Designing a minibinder against a peptidase S24/S26A/S26B/S26C domain-containing protein

The target is a protein containing a peptidase S24/S26A/S26B/S26C domain, and the starting design is a 69-residue minibinder. All structures here, and all gains or losses in binding, come from prediction rather than measurement.

Target sequence: MIGDEYTTREVFVDRDYSYDIATWIKGNSMEPTYLNGEVALIRETGFDYDGAVYALVCNGESFIKKVYREATGIRLVSINPTIPDRFFSYEEEPKIIGKVIGHFMPIE

Starting design: MRRDYTYIKKKIKVGDYEWIVRVPDDLDDEAEKKVKKFLSFFDEKTEQVDFALKAGNVLLLAQATRVKR

In silico complex, binder last:
Amino acid sequence: MIGDEYTTREVFVDRDYSYDIATWIKGNSMEPTYLNGEVALIRETGFDYDGAVYALVCNGESFIKKVYREATGIRLVSINPTIPDRFFSYEEEPKIIGKVIGHFMPIE
Amino acid sequence: MRRDYTYIKKKIKVGDYEWIVRVPDDLDDEAEKKVKKFLSFFDEKTEQVDFALKAGNVLLLAQATRVKR
């Protein structure tokens, strides 16, 4: 019963973006640029530039972070300077979902 | 441009796993393809994913739950 109301909710987008999928930003690691509760718009482009913001999955965890390619893995860098970097080796098989090309707080 | 949508539960196979996905009943082949690609990024440790689908200028909430093997 509760799940039915949740799944019928619509979120209005006030901009026309060319994106493939959307998801929610959780936590404060990308503050002040990306806020908890915002919608992130993802284009499934693969990894093309160091320092851009990507959505990715590794070890059952999902992330929205700045990503840098290194010789043995990828480094996840938060915009919030109080949050330390995270590193995943290529053997851990991190998966880049795509580039975050937009974000916004849903209109209530 | 706002549209009325009816949601259904749909079983979608992604690799070796199946997902029960609550999506609009008019999900076209292109949108289903994007959903399959998106779900393919999640390993077996992830049992449920909340996401959204584009319908014009509106995002429609969607949820996928992995079917246990």
């Amino acid at each position: 019963m509760i799940g039915d109301e949740y799944t019928t909710r619509e979120v209005f987008v006030d901009r026309d973006y060319s994106y493939d999928i959307a998801t929610w930003i959780k936590g404060n690691s990308m503050e002040p640029t990306y806020l908890n509760g915002e919608v992130a718009l993802i284009r499934e482009t693969g990894f093309d530039y160091d320092g851009a913001v990507y959505a990715l999955v590794c070890n059952g965890e999902s992330f929205i972070k700045k990503v840098y390619r290194e010789a043995t893995g990828i480094r996840l860098v938060s915009i919030n300077p109080t949050i330390p970097d995270r590193f995943f080796s290529y053997e851990e098989e991190p998966k880049i979902i795509g580039k975050v090309i937009g974000h916004f707080m849903p209109i209530e | 441009m706002r549209r009325d949508y009816t949601y259904i539960k749909k079983k979608i196979k992604v690799g070796d796993y199946e997902w029960i996905v609550r999506v609009p009943d008019d999900l076209d082949d292109e949108a289903e393809k994007k959903v399959k690609k998106f779900l393919s990024f999640f390993d077996e440790k992830t049992e449920q994913v909340d996401f959204a689908l584009k319908a014009g200028n509106v995002l429609l909430l969607a949820q996928a739950t992995r079917v246990k093997r």

The binder sits on the target through a pair of strands and a helix. In and around strands 3 and 4, binder A52, N57 and L59 form backbone hydrogen bonds with target A22, V13 and V11, respectively. Binder L59 also rests against target V13, Y19, A22 and F104, and binder L61 against target R9 and W24. Binder F38 and F41 in helix 1, together with F42 and F51, cover a hydrophobic patch made of target I21, V57, I96 and I97. Nearby, binder K34 forms a salt bridge with target D20.

Each variant is built on, and compared with, the best design so far, called the incumbent. Changes always refer to binder residues.

1. L61A is predicted to boost binding. In strand 4, the leucine lies against target R9 and W24, while the alanine keeps only R9. Lost contact does not by itself explain a gain, but the leucine may be too bulky for the space beside the tryptophan. This variant becomes the incumbent.

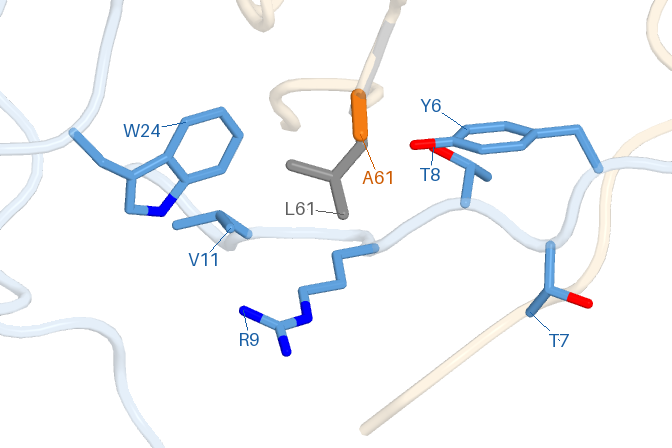
L61A near target R9, V11 and W24, with the old side chain in gray, the new one in orange and target residues in blue. These views use one predicted model apiece and draw its polar contacts as dashes; the text follows the consensus of the predictions, so the two can differ.

2. R2K is computed to be neutral. The loop arginine only grazes target T8, E10 and E108, and the lysine grazes E108 alone. Exchanging one positive side chain for another at such a loose contact seems to matter little, and the incumbent stays.

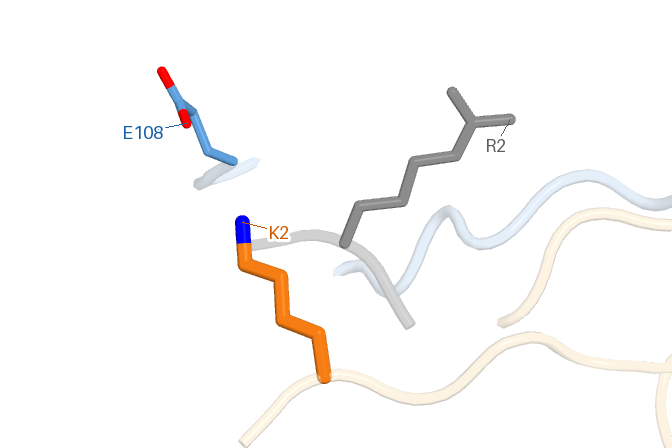
R2K near target E108, with the old binder laid onto the new pose.

3. Y7F+N57Q is expected neither to help nor to hurt, and is not kept. Loop residue 7 touches target T8 with or without its hydroxyl. Residue 57 retains its hydrogen bond to target V13, which runs between backbones and so need not depend on the length of the side chain.

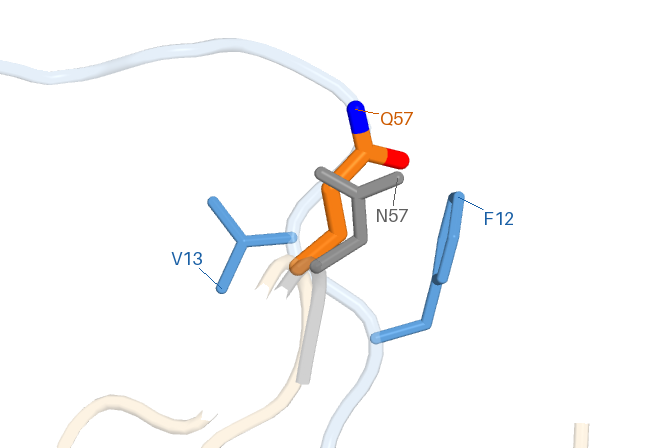
N57Q beside target F12 and V13.

4. F38Y leaves predicted binding about where it was. Either ring at this helix position lies against target I21 and I97. The ring presumably does the work, with the added hydroxyl tolerated but bringing no benefit. The incumbent keeps F38.

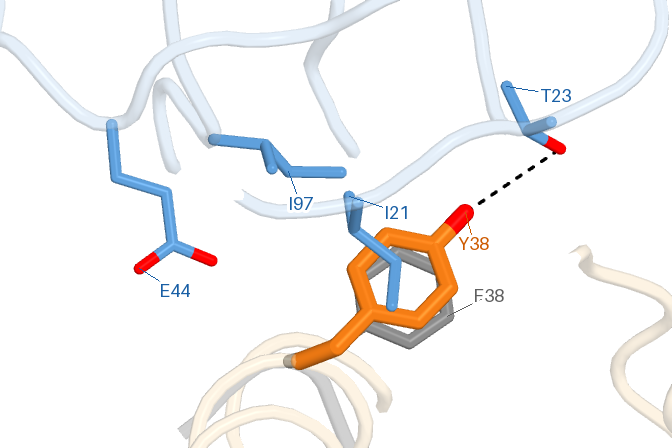
F38Y among target I21, T23, E44 and I97.

5. K9N+F41D is computed to be unfavorable and is dropped. Position 9, in strand 1, has no stable contact with the target in either form. In the helix, F41 covers target I96 and I97, whereas the aspartate meets K95 and I97; binder K37 also loses a salt bridge to target E44. A small charged group is a poor cover for isoleucines, making F41D the likelier cause, though it is not tested alone.

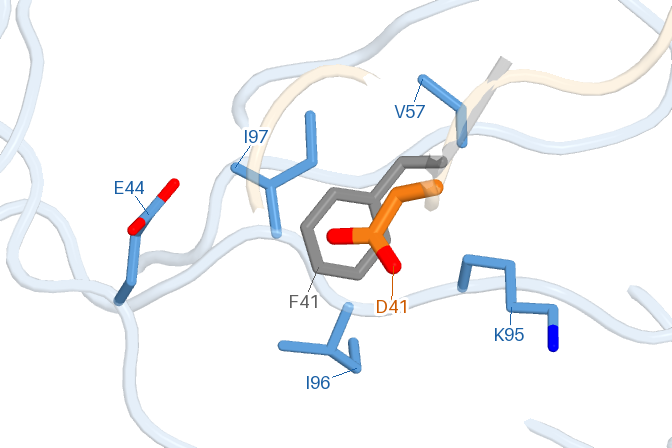
F41D with target K95, I96 and I97.

6. A52G+K54R+L59I is expected to help. In strand 3, G52 keeps the backbone bond to target A22 but gives up the alanine's contact with target W24. R54 lies on target Y19 as the lysine does, and adds a salt bridge to target D16 and a hydrogen bond to the backbone of target Y17. In strand 4, I59 retains the leucine's contacts except target F104. The arginine, whose broad charged tip can serve several partners, is a plausible source of the gain, but the credit cannot be divided. All three changes enter the incumbent.

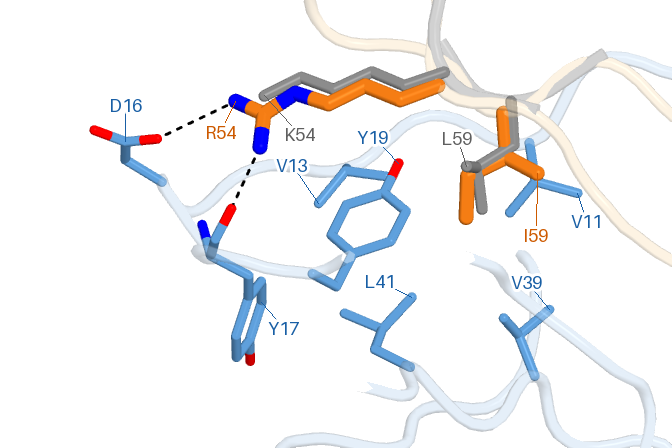
L59I and K54R with target V11, V13, D16, Y17 and Y19.

7. K37R+F51M+G52A is predicted to diminish binding sharply and is discarded. No reliable pose emerges, so the new contacts are unknown. In the incumbent, K37 touches target E44, F51 lies on target I21, and G52 pairs with the backbone of target A22. Since alanine at 52 is accommodated in the earlier designs, suspicion falls on trading the F51 ring for a flexible methionine, or on the combination.

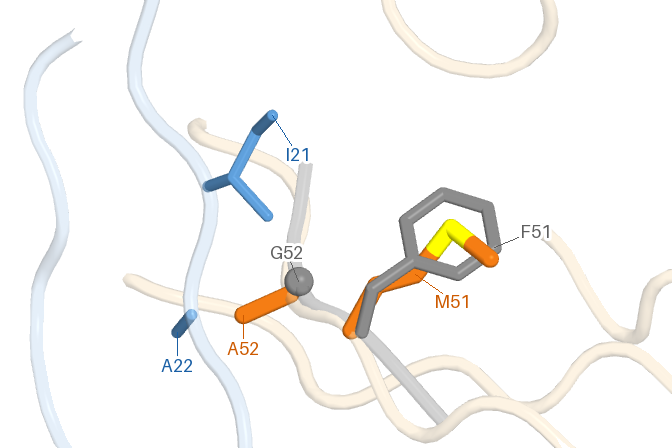
G52A and F51M beside target I21 and A22.

8. For R2H+K37R+D43I, the computed effect is unfavorable. H2 gains a hydrogen bond to target E10, and R37 adds a salt bridge to its contact with target E44. In the loop after the helix, I43 loses the aspartate's faint touch on target N59 and G60. These contacts do not explain the decline, and they show that added polar bonds are no guarantee of a better design. The incumbent stands.

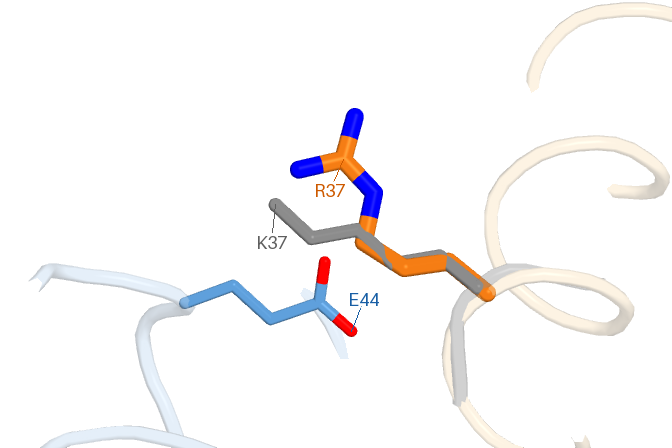
K37R beside target E44.

9. F41H makes no appreciable difference to predicted binding and is not adopted. The histidine touches target K95 and I97 in place of I96 and I97. The aspartate in variant 5 makes the same switch, so contact with I96 does not appear essential. A flat aromatic ring, even a fairly polar one, may be what this site needs.

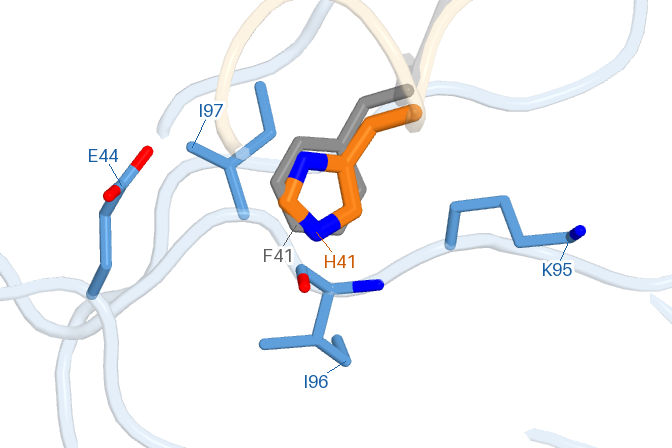
F41H with target K95, I96 and I97.

10. R2Y+F41I is expected to hurt, and the incumbent is unchanged. Y2 only brushes target E108, where the arginine has no lasting contact. I41 reaches target V57, K95 and I97 and leaves I96. If position 41 is responsible, hydrophobicity alone is not enough: a branched side chain may fit this surface less well than a ring.

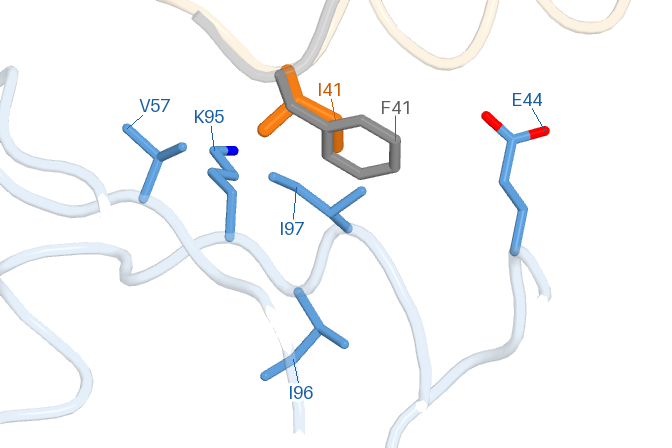
F41I with target V57, K95, I96 and I97.

11. Y7F+N57S is computed to be neither favorable nor unfavorable. Residue 7 moves from target Y6 to T8, while S57 preserves the asparagine's contact with target F12 and its backbone bond to target V13. As in variant 3, position 57 seems to accept another polar side chain. Neither change is retained.

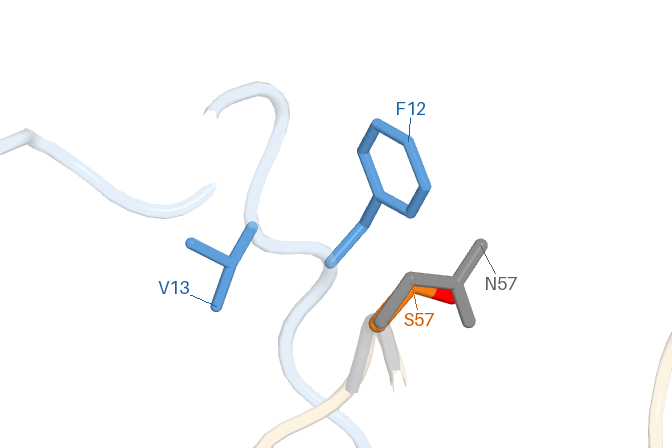
N57S beside target F12 and V13.

12. G52K is predicted to diminish binding severely, and here a single change is responsible. The glycine pairs with the backbone of target A22, but with lysine the complex has no trustworthy pose. A long, charged side chain probably finds no room so close to target A22 and W24, and would disrupt the strand pairing. Glycine stays.

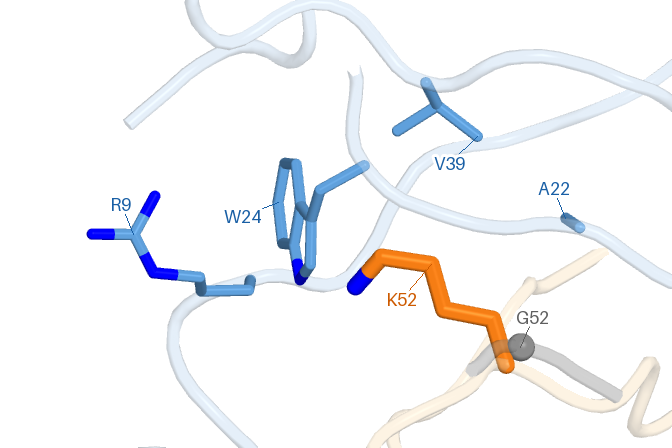
G52K with target R9, A22, W24 and V39.

13. Q63S is expected to have little effect. Neither glutamine nor serine at this strand 4 position holds a contact with the target, which fits the flat result. The incumbent keeps Q63.

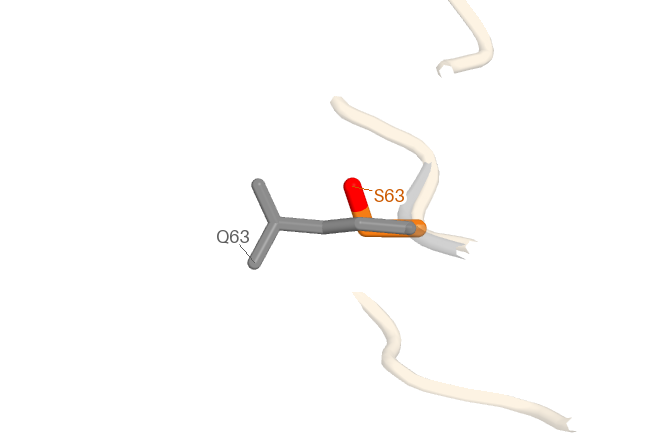
Q63S, with no target residue close enough to be drawn.

14. L53V+V58Y is computed to be favorable. In strand 3, V53 gives up the leucine's marginal contact with target I21. In strand 4, the valine at 58 touches target F12, while the tyrosine spans both E10 and F12. Its larger ring plausibly covers more of the target strand, but the pose also shifts, and neither change is tested alone. Both are carried into the new incumbent.

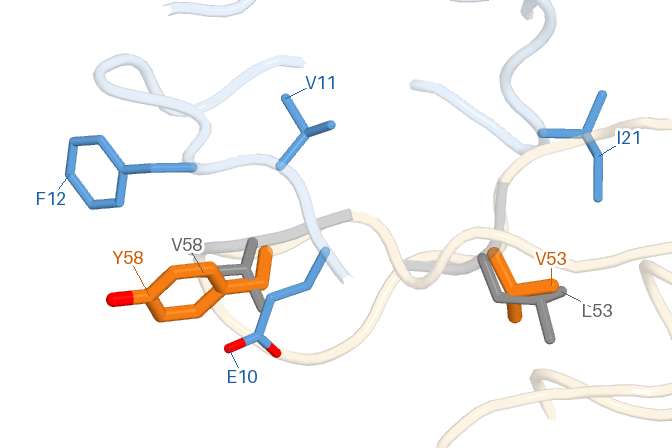
V58Y and L53V with target E10, V11, F12 and I21.

15. F41M+A62S is predicted to diminish binding and is set aside. Position 62, in strand 4, stays clear of the target in both forms. M41 touches target K95 and I97 instead of I96 and I97, and binder K45 loses contact with target G60. The result again suggests a preference for a ring at 41, although an indirect effect of A62S cannot be excluded.

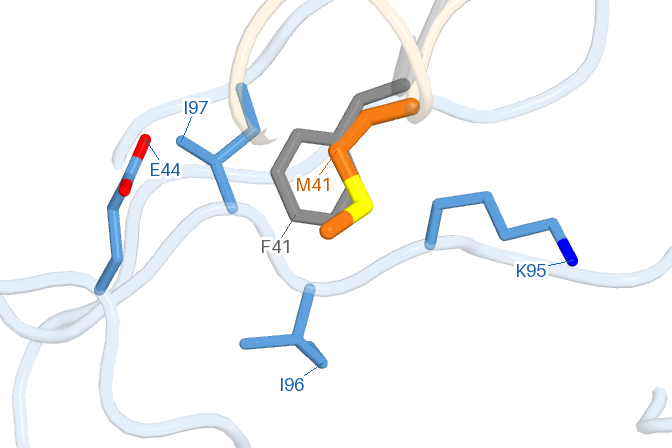
F41M with target K95, I96 and I97.

16. P24I+G52R+Y58Q is expected to hurt badly and is not kept. In the incumbent, loop residue P24 touches target R9, G52 bonds to target A22, and Y58 covers target E10 and F12; the variant yields no dependable pose to compare. Given the result for lysine at 52, the arginine could be enough to account for this, though losing the proline and the tyrosine may contribute.

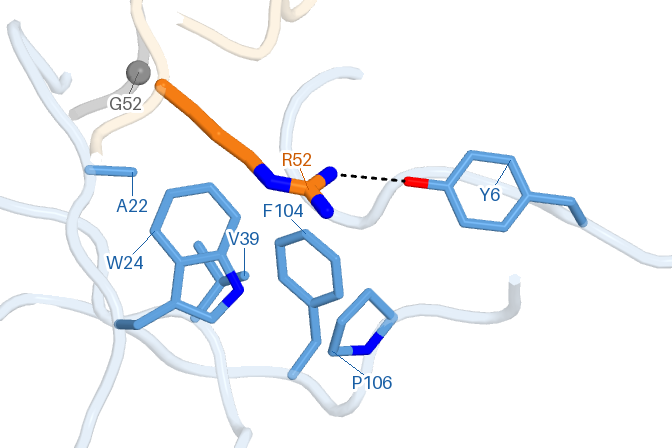
G52R with target Y6, A22, W24, V39 and F104.

17. With K37R+R54E, predicted binding diminishes. R37 again forms a salt bridge with target E44. E54 still lies on target Y19 but loses the arginine's bonds to target D16 and the Y17 backbone, and it brings a negative charge near that aspartate. The charge reversal is the natural explanation, although K37R also appears in other unfavorable variants and may share the blame. The incumbent remains.

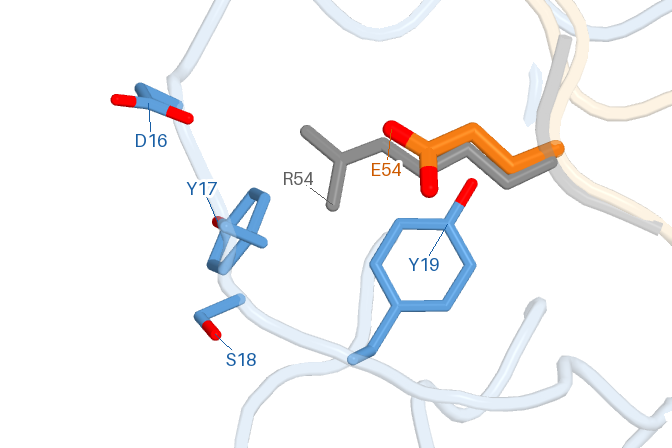
R54E beside target D16, Y17, S18 and Y19.

18. Y5P+D50S+N57T is computed to be unfavorable and is not adopted. In its loop, P5 loses the tyrosine's contact with target R9. In strand 3, S50 gives up the aspartate's hydrogen bond and packing with target Y6, and only skims target G3 and T23. T57 keeps the contacts with target F12 and V13, so the losses at 5 and 50 are the more likely causes.

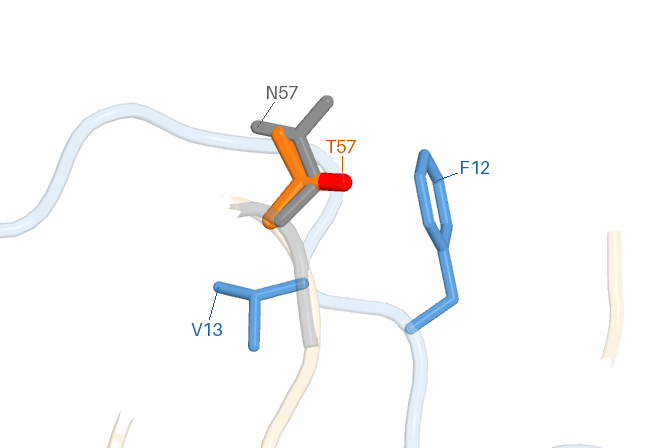
N57T beside target F12 and V13.

The best design overall is variant 14, which carries A52G+L53V+K54R+V58Y+L59I+L61A. It is predicted to bind far better than the starting design, and its interface is modelled with confidence.

Final design: MRRDYTYIKKKIKVGDYEWIVRVPDDLDDEAEKKVKKFLSFFDEKTEQVDFGVRAGNYILAAQATRVKR

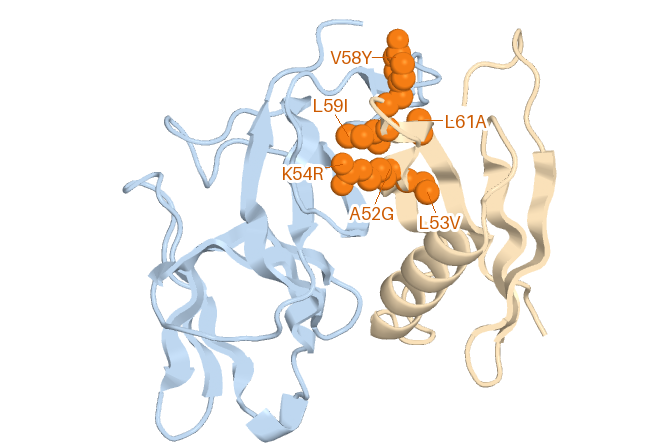
The whole final complex, with the target in pale blue, the binder in pale orange and the side chains that differ from the start as orange spheres.

For this target, the predictions favor a binder that pairs backbone to backbone, with binder positions 52, 57, 59 and 61 meeting target A22, V13, V11 and R9, respectively. Near target W24 they favor small side chains: alanine over leucine at 61, and glycine at 52, where alanine also fits in earlier designs. The best design holds a branched hydrophobic residue at 59 against target V13, Y19 and A22, a tyrosine at 58 across target E10 and F12, and an arginine at 54 reaching target D16 and the Y17 backbone. The changes at these three positions arrive with others, so their individual worth is inferred.

On the patch around target I21 and I97, the predictions favor aromatic rings. Phenylalanine or tyrosine serves at binder 38, and phenylalanine or histidine at 41, while F42 and F51 complete the cover. Binder K34 against target D20, D50 against target Y6, and Y5 and P24 against target R9 are sensible to retain, though none is tested alone. There is some freedom at binder positions 2, 7, 57 and 63.

The clearest thing to avoid is a long, charged side chain at binder 52. On the weaker evidence of combined changes, the predictions also disfavor a nonaromatic residue at 41 or 51 and a negative charge at 54, and they give no reason to prefer arginine to lysine at 37.